Antibody recognition of a loop in a Weissella capsid protein

A leucine in a loop of the target, a capsid protein from Weissella, lay at the centre of the site. In the starting antibody Fv, heavy-chain side chains gathered around it, while light-chain phenylalanines covered an adjoining patch. All structures and binding outcomes described here came from a model, and none was measured.

Target sequence: MDLLNQLAKKVNQLDLSEPLTKSNINADYKFGIYTLPGSKIVEEDMAGNQEKLIPIEIAYRSNDYTKATNMLTQVSDMLNNLSQLDTDESYSFNRLDIEPQPYATGLMINDEGVFLLDFSVTITTKKERVYD

Starting design: VH: QVQLVQSGAEVKKPGSSVKVSCKASGGSFSRSMYHWVRQAPGQGLEWMGGIILFFGIIDYNQRFKGRVTITADESTSTAYMELSSLRSEDTAVYYCARGDEKTKNINVPSYWGQGTLVTVSS VL: DIVMTQTPLSLSVTPGQPASISCRSSQSLLFGDGFYFLHWYLQKPGQSPQLLIYFASNRDSGVPDRFSGSGSGTDFTLKISRVEAEDVGVYYCMQSRKIPPTFGQGTKLEIK

Predicted structure:
Amino acid sequence: MDLLNQLAKKVNQLDLSEPLTKSNINADYKFGIYTLPGSKIVEEDMAGNQEKLIPIEIAYRSNDYTKATNMLTQVSDMLNNLSQLDTDESYSFNRLDIEPQPYATGLMINDEGVFLLDFSVTITTKKERVYD
Amino acid sequence: QVQLVQSGAEVKKPGSSVKVSCKASGGSFSRSMYHWVRQAPGQGLEWMGGIILFFGIIDYNQRFKGRVTITADESTSTAYMELSSLRSEDTAVYYCARGDEKTKNINVPSYWGQGTLVTVSS
Amino acid sequence: DIVMTQTPLSLSVTPGQPASISCRSSQSLLFGDGFYFLHWYLQKPGQSPQLLIYFASNRDSGVPDRFSGSGSGTDFTLKISRVEAEDVGVYYCMQSRKIPPTFGQGTKLEIK
């Protein structure tokens, strides 16, 4: 499932000053996208198709509050208007629901603040089975 | 709600080590900063260090010059603080505290453990 | 390290009257545009500290609205509009702008 790769492609089309990678942030990485705990099945049909809600976070590390908030606001605006997403066909993209404002966490890494943008993506997958 | 339960009081000799545990229940263990703060008898509060597993960050107060080791075990939802080369001045109540992910203040100590008295005497 | 200085160190208040506690930092606690990494705690007798105010002016969940925080830069104030008997204890300011986070010396509040 290439969901995070496809989302990162969309963000990187904005030509931001920092490339977004599929990684958590730390001392070495400044701009990352990853899933959060708490994925859940929100609906299942009689054919075994499952609608799943996947919580996702984009993190940015910066000592420039205005740059960080402006950059994440541009990402938030693009994601809020996202109606379609390419897939590797292991799932289908249903919708994206985003919290409207990026926020500063008060956490510091290498004297830079950590800023977060939270959203969820709802996808449809098929229930996997194991046969003899 | 979030609860932090610490290990019991300890009496230690100078030069030994102590390891205090802080077991969390409720909330997401890895997403919050776990702080260690001590209070000597009749004194104020002193931050010792903190850990957040999700971002792989461990920070220490350099005042302790590497005598403090902070770890955490996500499988048991338990944070640990070990203080080595104990001195009589290390007699204090040791608190763990954590941030609150629901208010998005993951770094601000919001929930506090009950405290662990460590007495260092010969 | 950022030094946090509280005044007064001791305060005796008649129930129902206001109280004010000042906290000054040796460096600005500003991050960006309007975030002040200054927090207020109450430690009641025999208890662990409890958060009252975070980021200078936001009340923590369950904190009565008679508590308010204000300030900017290096100067911050905690106000209690009407002191009640349950408000006794030691009040601490804390900065989280720089590592290590540091606390003020504490202000002991007593009822007259």

Numbering is sequential along each chain. Antibody residues are marked heavy or light, and unmarked residues belong to the target.

The first variant was heavy Arg31→Lys/Phe54→Trp/Phe55→Tyr/Ile57→Glu. The arginine had formed a salt bridge with target Glu57, and the other residues had together covered Asn24, Ile25, Tyr34, Ile109 and the central Leu107. Computed binding fell steeply, and the antibody could not be placed reliably. Extra bulk and charge may have suited this largely nonpolar patch poorly, but no single mutation could be blamed.

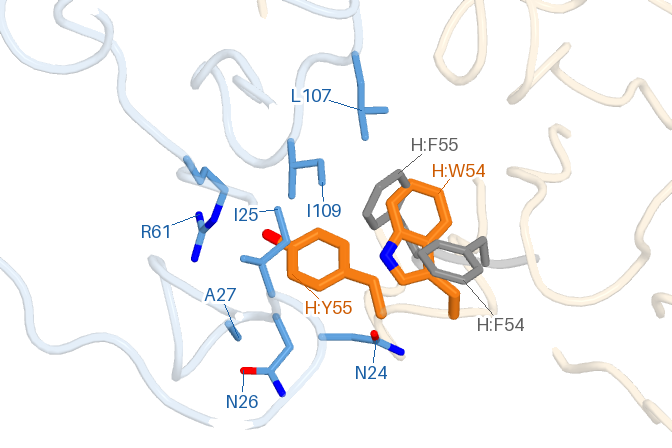
Heavy Phe54→Trp/Phe55→Tyr near target Asn24, Ile25 and Leu107, with old side chains gray, new ones orange and target residues blue. The close-ups each come from a single predicted structure, whose polar contacts are dashed; the discussion ignores those that don't recur across predictions.

Heavy Phe55→Thr replaced the ring resting against Asn24, Ile25 and Leu107. The predicted loss was large, with no dependable binding geometry. Threonine was probably too short and polar to span these two target loops.

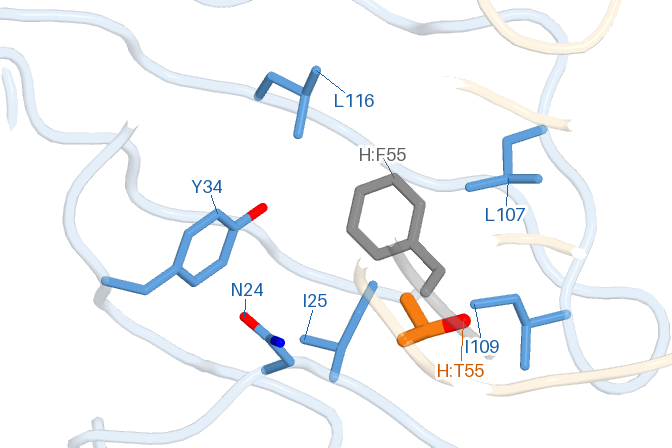
Heavy Phe55→Thr beside target Asn24, Ile25 and Leu107.

Heavy Asn107→Leu altered a CDR-H3 residue that had touched Gly106 and Leu107 and hydrogen-bonded to the Gly106 backbone. Computed binding dropped far below that of the starting design. No convincing complex emerged, perhaps because leucine kept the bulk near the target backbone without offering the hydrogen bond.

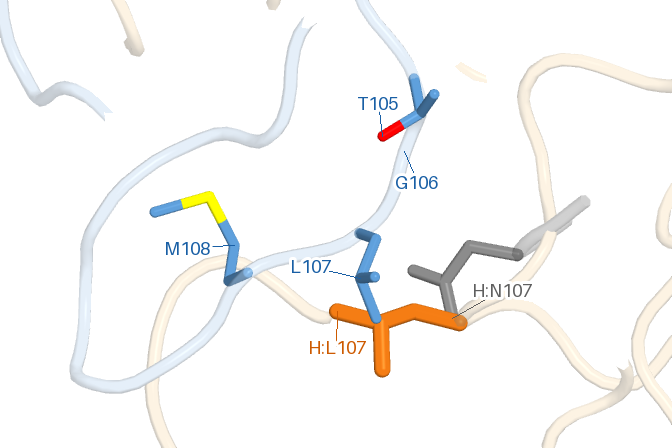
Heavy Asn107→Leu with target Thr105, Gly106, Leu107 and Met108.

Next door, heavy Ile106→Thr changed a side chain lying against Thr105. A predicted loss followed. The threonine only grazed Gly106, and although light Ile99 gained a hydrogen bond to Asp111, heavy Lys104 lost its salt bridge to Glu99, heavy Asn107 its bond to Gly106, and heavy Ile57 its contact with Leu107. A larger nonpolar side chain seemed to help seat the whole loop.

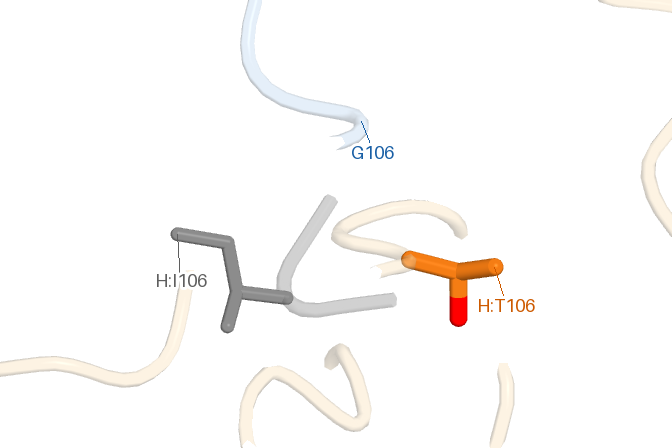
Heavy Ile106→Thr near target Gly106, with the old binder laid onto the new pose.

Light Arg97→Phe exchanged a CDR-L3 residue that had only brushed Met108. Computed binding was essentially unchanged, so the starting design remained the running best. The ring was just as peripheral, and new contacts elsewhere, including a salt bridge from light Lys98 to Asp111, brought no evident benefit.

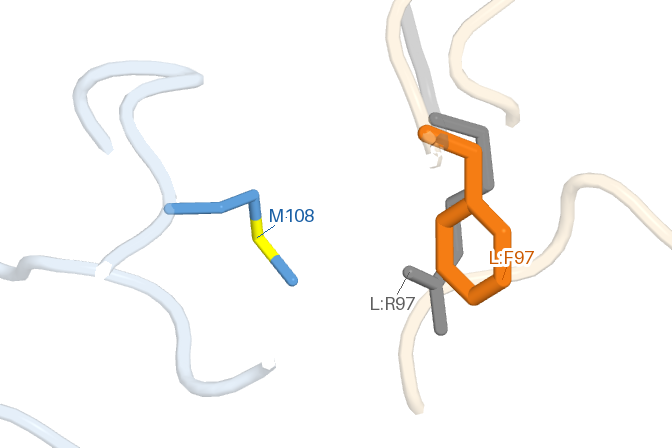
Light Arg97→Phe beside target Met108.

The next variant combined heavy Phe55→Ser/Asp59→Ile/Lys104→Ser/Ile106→Asp. The phenylalanine had covered Asn24, Ile25 and Leu107, the aspartate had grazed Met108, and the isoleucine had met Thr105. The lysine had lain along Tyr103 and paired with Glu99 and Asp118. A large predicted loss resulted, leaving the antibody's position uncertain. Losing the ring might alone have sufficed, as it had with threonine.

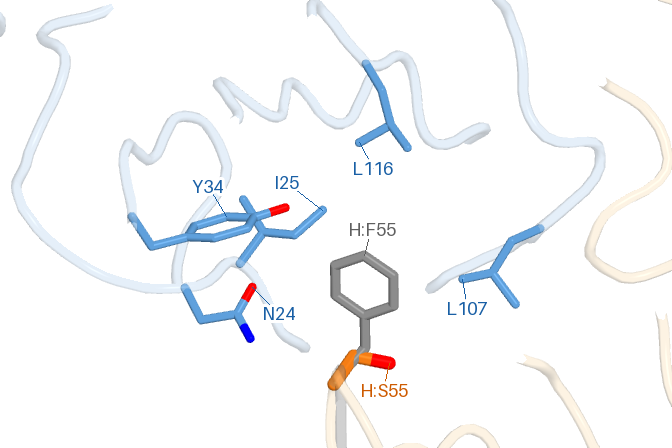
Heavy Phe55→Ser near target Asn24, Ile25 and Leu107, with the variant laid onto the earlier design's pose.

Heavy Asn107→Gly removed the side chain that had bonded to the Gly106 backbone. Computed binding went up, and this variant became the running best. Heavy Gly107 and heavy Ile106 both formed main-chain hydrogen bonds with the backbone of Thr105. Heavy Met33 met Leu107 as heavy Ile57 left it, and heavy Phe54 reached Leu36. Glycine probably let the backbones approach more closely than either asparagine or leucine allowed.

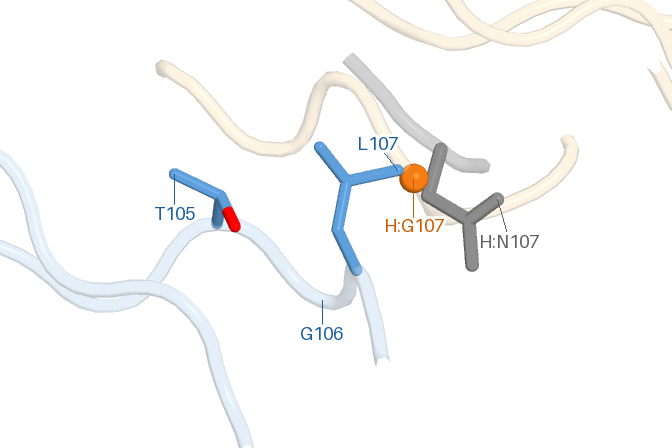
Heavy Asn107→Gly with target Thr105, Gly106 and Leu107.

Heavy Lys104→Arg/Ile106→Leu was then combined with light Phe35→Leu/Phe37→Pro. In the running best, the lysine touched only Tyr103, and the isoleucine Thr105 and Leu107. Light Phe35 covered Tyr65 and Ala104, and light Phe37 covered Gly106 and Met108. The result was a predicted gain, and all four mutations were carried forward. Arginine added a salt bridge to Glu99, and heavy Leu106 preserved its predecessor's contacts. Light Leu35 kept only Tyr65, while the proline made no lasting contact. The salt bridge may have outweighed the lost packing, although this variant could not separate the effects.

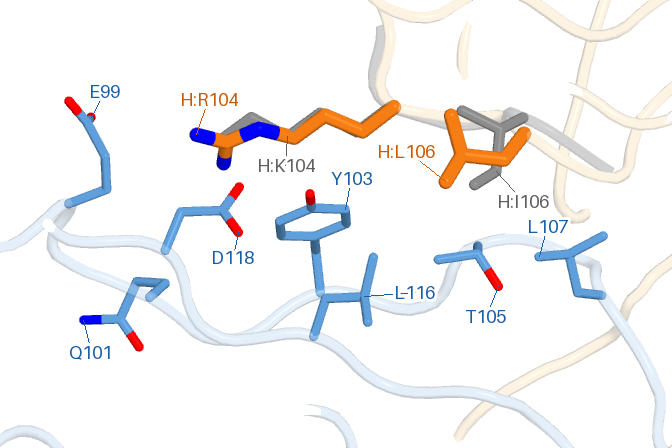
Heavy Lys104→Arg/Ile106→Leu near target Glu99, Tyr103, Thr105 and Leu107.

Heavy Phe54→Met replaced a CDR-H2 residue that rested on Tyr34 and Leu36 and bonded through its backbone to Asn24. Computed binding went down. Methionine kept the hydrogen bond and Tyr34 but lost Leu36, and heavy Phe55 parted from Asn24. A rigid ring presumably filled this surface better than a flexible chain.

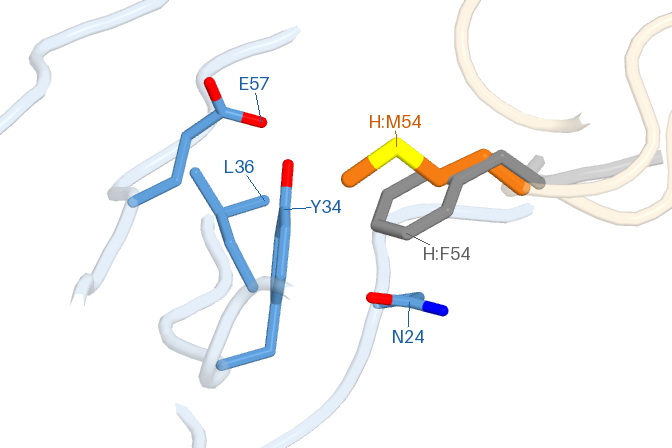
Heavy Phe54→Met beside target Asn24, Tyr34 and Leu36.

Light Tyr36→Thr changed a CDR-L1 residue with no consistent target contact. Computed binding rose, making this the running best. Threonine also stayed clear of the target, but light Phe31 traded Phe115 for packing and a backbone hydrogen bond with Tyr65, and light Leu35 reached Ala104. The effect was probably indirect, through a resettling of the loop.

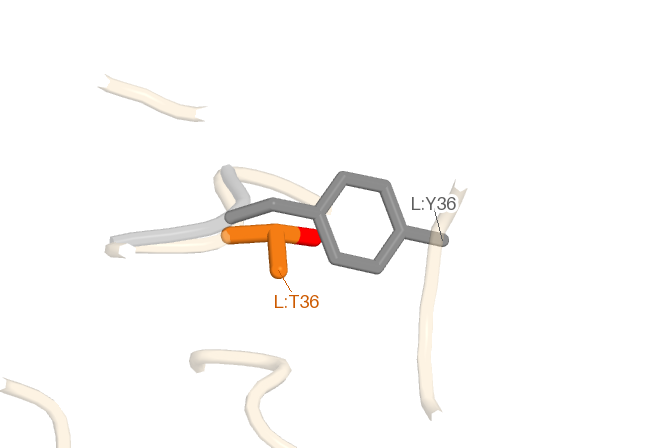
Light Tyr36→Thr, with no target residue close enough to be drawn.

Heavy Gly107→Asn restored the original residue where glycine had paired with the Thr105 backbone. The reversion brought a predicted loss. Asparagine bonded to Gly106 instead, and light Phe31 and light Gly32 lost their backbone bonds to Tyr65 and Asn63. A side chain here appeared to disturb the seating of both chains.

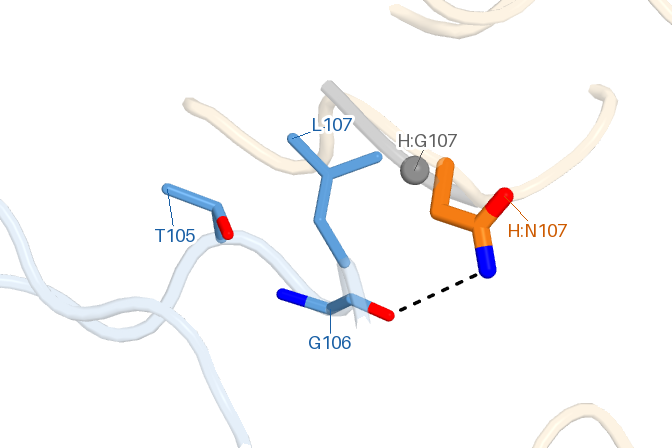
Heavy Gly107→Asn with target Thr105, Gly106 and Leu107.

Heavy Arg31→Glu/Leu106→Thr came together with light Ser96→Val/Lys98→Tyr. The arginine had paired with Glu57, and the leucine had lain against Thr105 and Leu107. The serine had skimmed Gly106 and Met108, and the lysine had touched Asp111. Computed binding fell sharply, and no trustworthy arrangement was found. Repulsion from Glu57 and lost nonpolar packing were plausible causes, though neither was isolated.

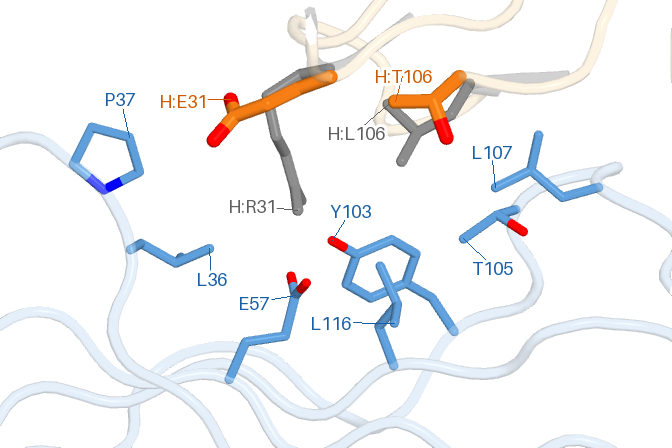
Heavy Arg31→Glu/Leu106→Thr near target Glu57, Thr105 and Leu107.

Heavy Arg104→Leu removed the charge from the residue contacting Glu99 and Tyr103. Computed binding declined. Leucine still lay against Tyr103 but could not form the salt bridge, which suggested that packing alone was insufficient here.

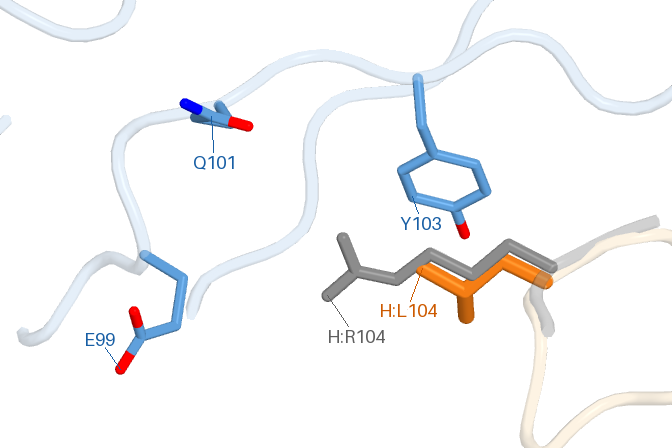
Heavy Arg104→Leu beside target Glu99, Gln101 and Tyr103.

Light Gly32→Lys added a side chain to a residue whose backbone bonded to that of Asn63. Computed binding stayed about level, and the mutation was not retained. Lysine kept that bond and formed a salt bridge with Asp64, while light Ile99 lost its hydrogen bond to Asp111. These changes may have offset each other.

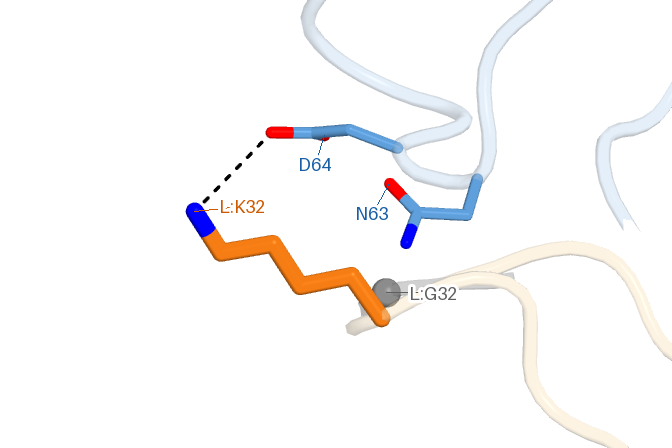
Light Gly32→Lys beside target Asn63 and Asp64.

The best design overall carried heavy Lys104→Arg/Ile106→Leu/Asn107→Gly and light Phe35→Leu/Tyr36→Thr/Phe37→Pro. It showed a large predicted gain over the start, with a confidently modelled interface.

Final design: VH: QVQLVQSGAEVKKPGSSVKVSCKASGGSFSRSMYHWVRQAPGQGLEWMGGIILFFGIIDYNQRFKGRVTITADESTSTAYMELSSLRSEDTAVYYCARGDEKTRNLGVPSYWGQGTLVTVSS VL: DIVMTQTPLSLSVTPGQPASISCRSSQSLLFGDGLTPLHWYLQKPGQSPQLLIYFASNRDSGVPDRFSGSGSGTDFTLKISRVEAEDVGVYYCMQSRKIPPTFGQGTKLEIK

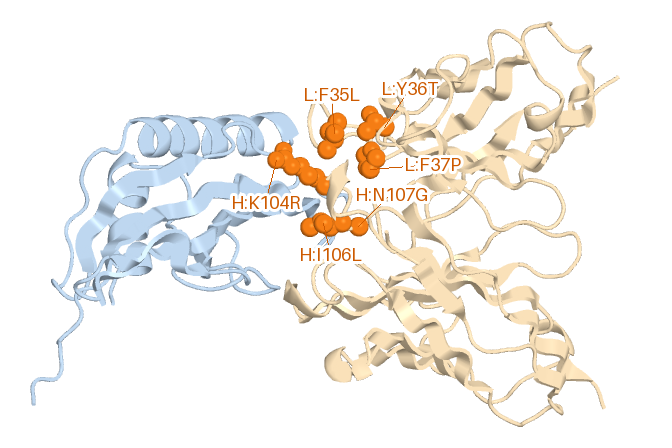
The final complex, with the target pale blue, the antibody pale orange and side chains that differ from the start as orange spheres.

The predictions favored nonpolar cover around Leu107 and the neighbouring Ile25, Tyr34 and Leu36, with phenylalanines at heavy 54 and 55 and leucine or isoleucine at heavy 106. They favored glycine at heavy 107 for backbone pairing with Thr105, and arginines at heavy 104 and, less certainly, heavy 31 opposite Glu99 and Glu57. In the light chain, threonine at 36 was preferred, apparently helping light 31 and 35 settle around Tyr65. Short polar residues at heavy 55 or 106, methionine at heavy 54, bulk at heavy 107 and loss of charge at heavy 104 all lowered computed binding and were the changes to avoid.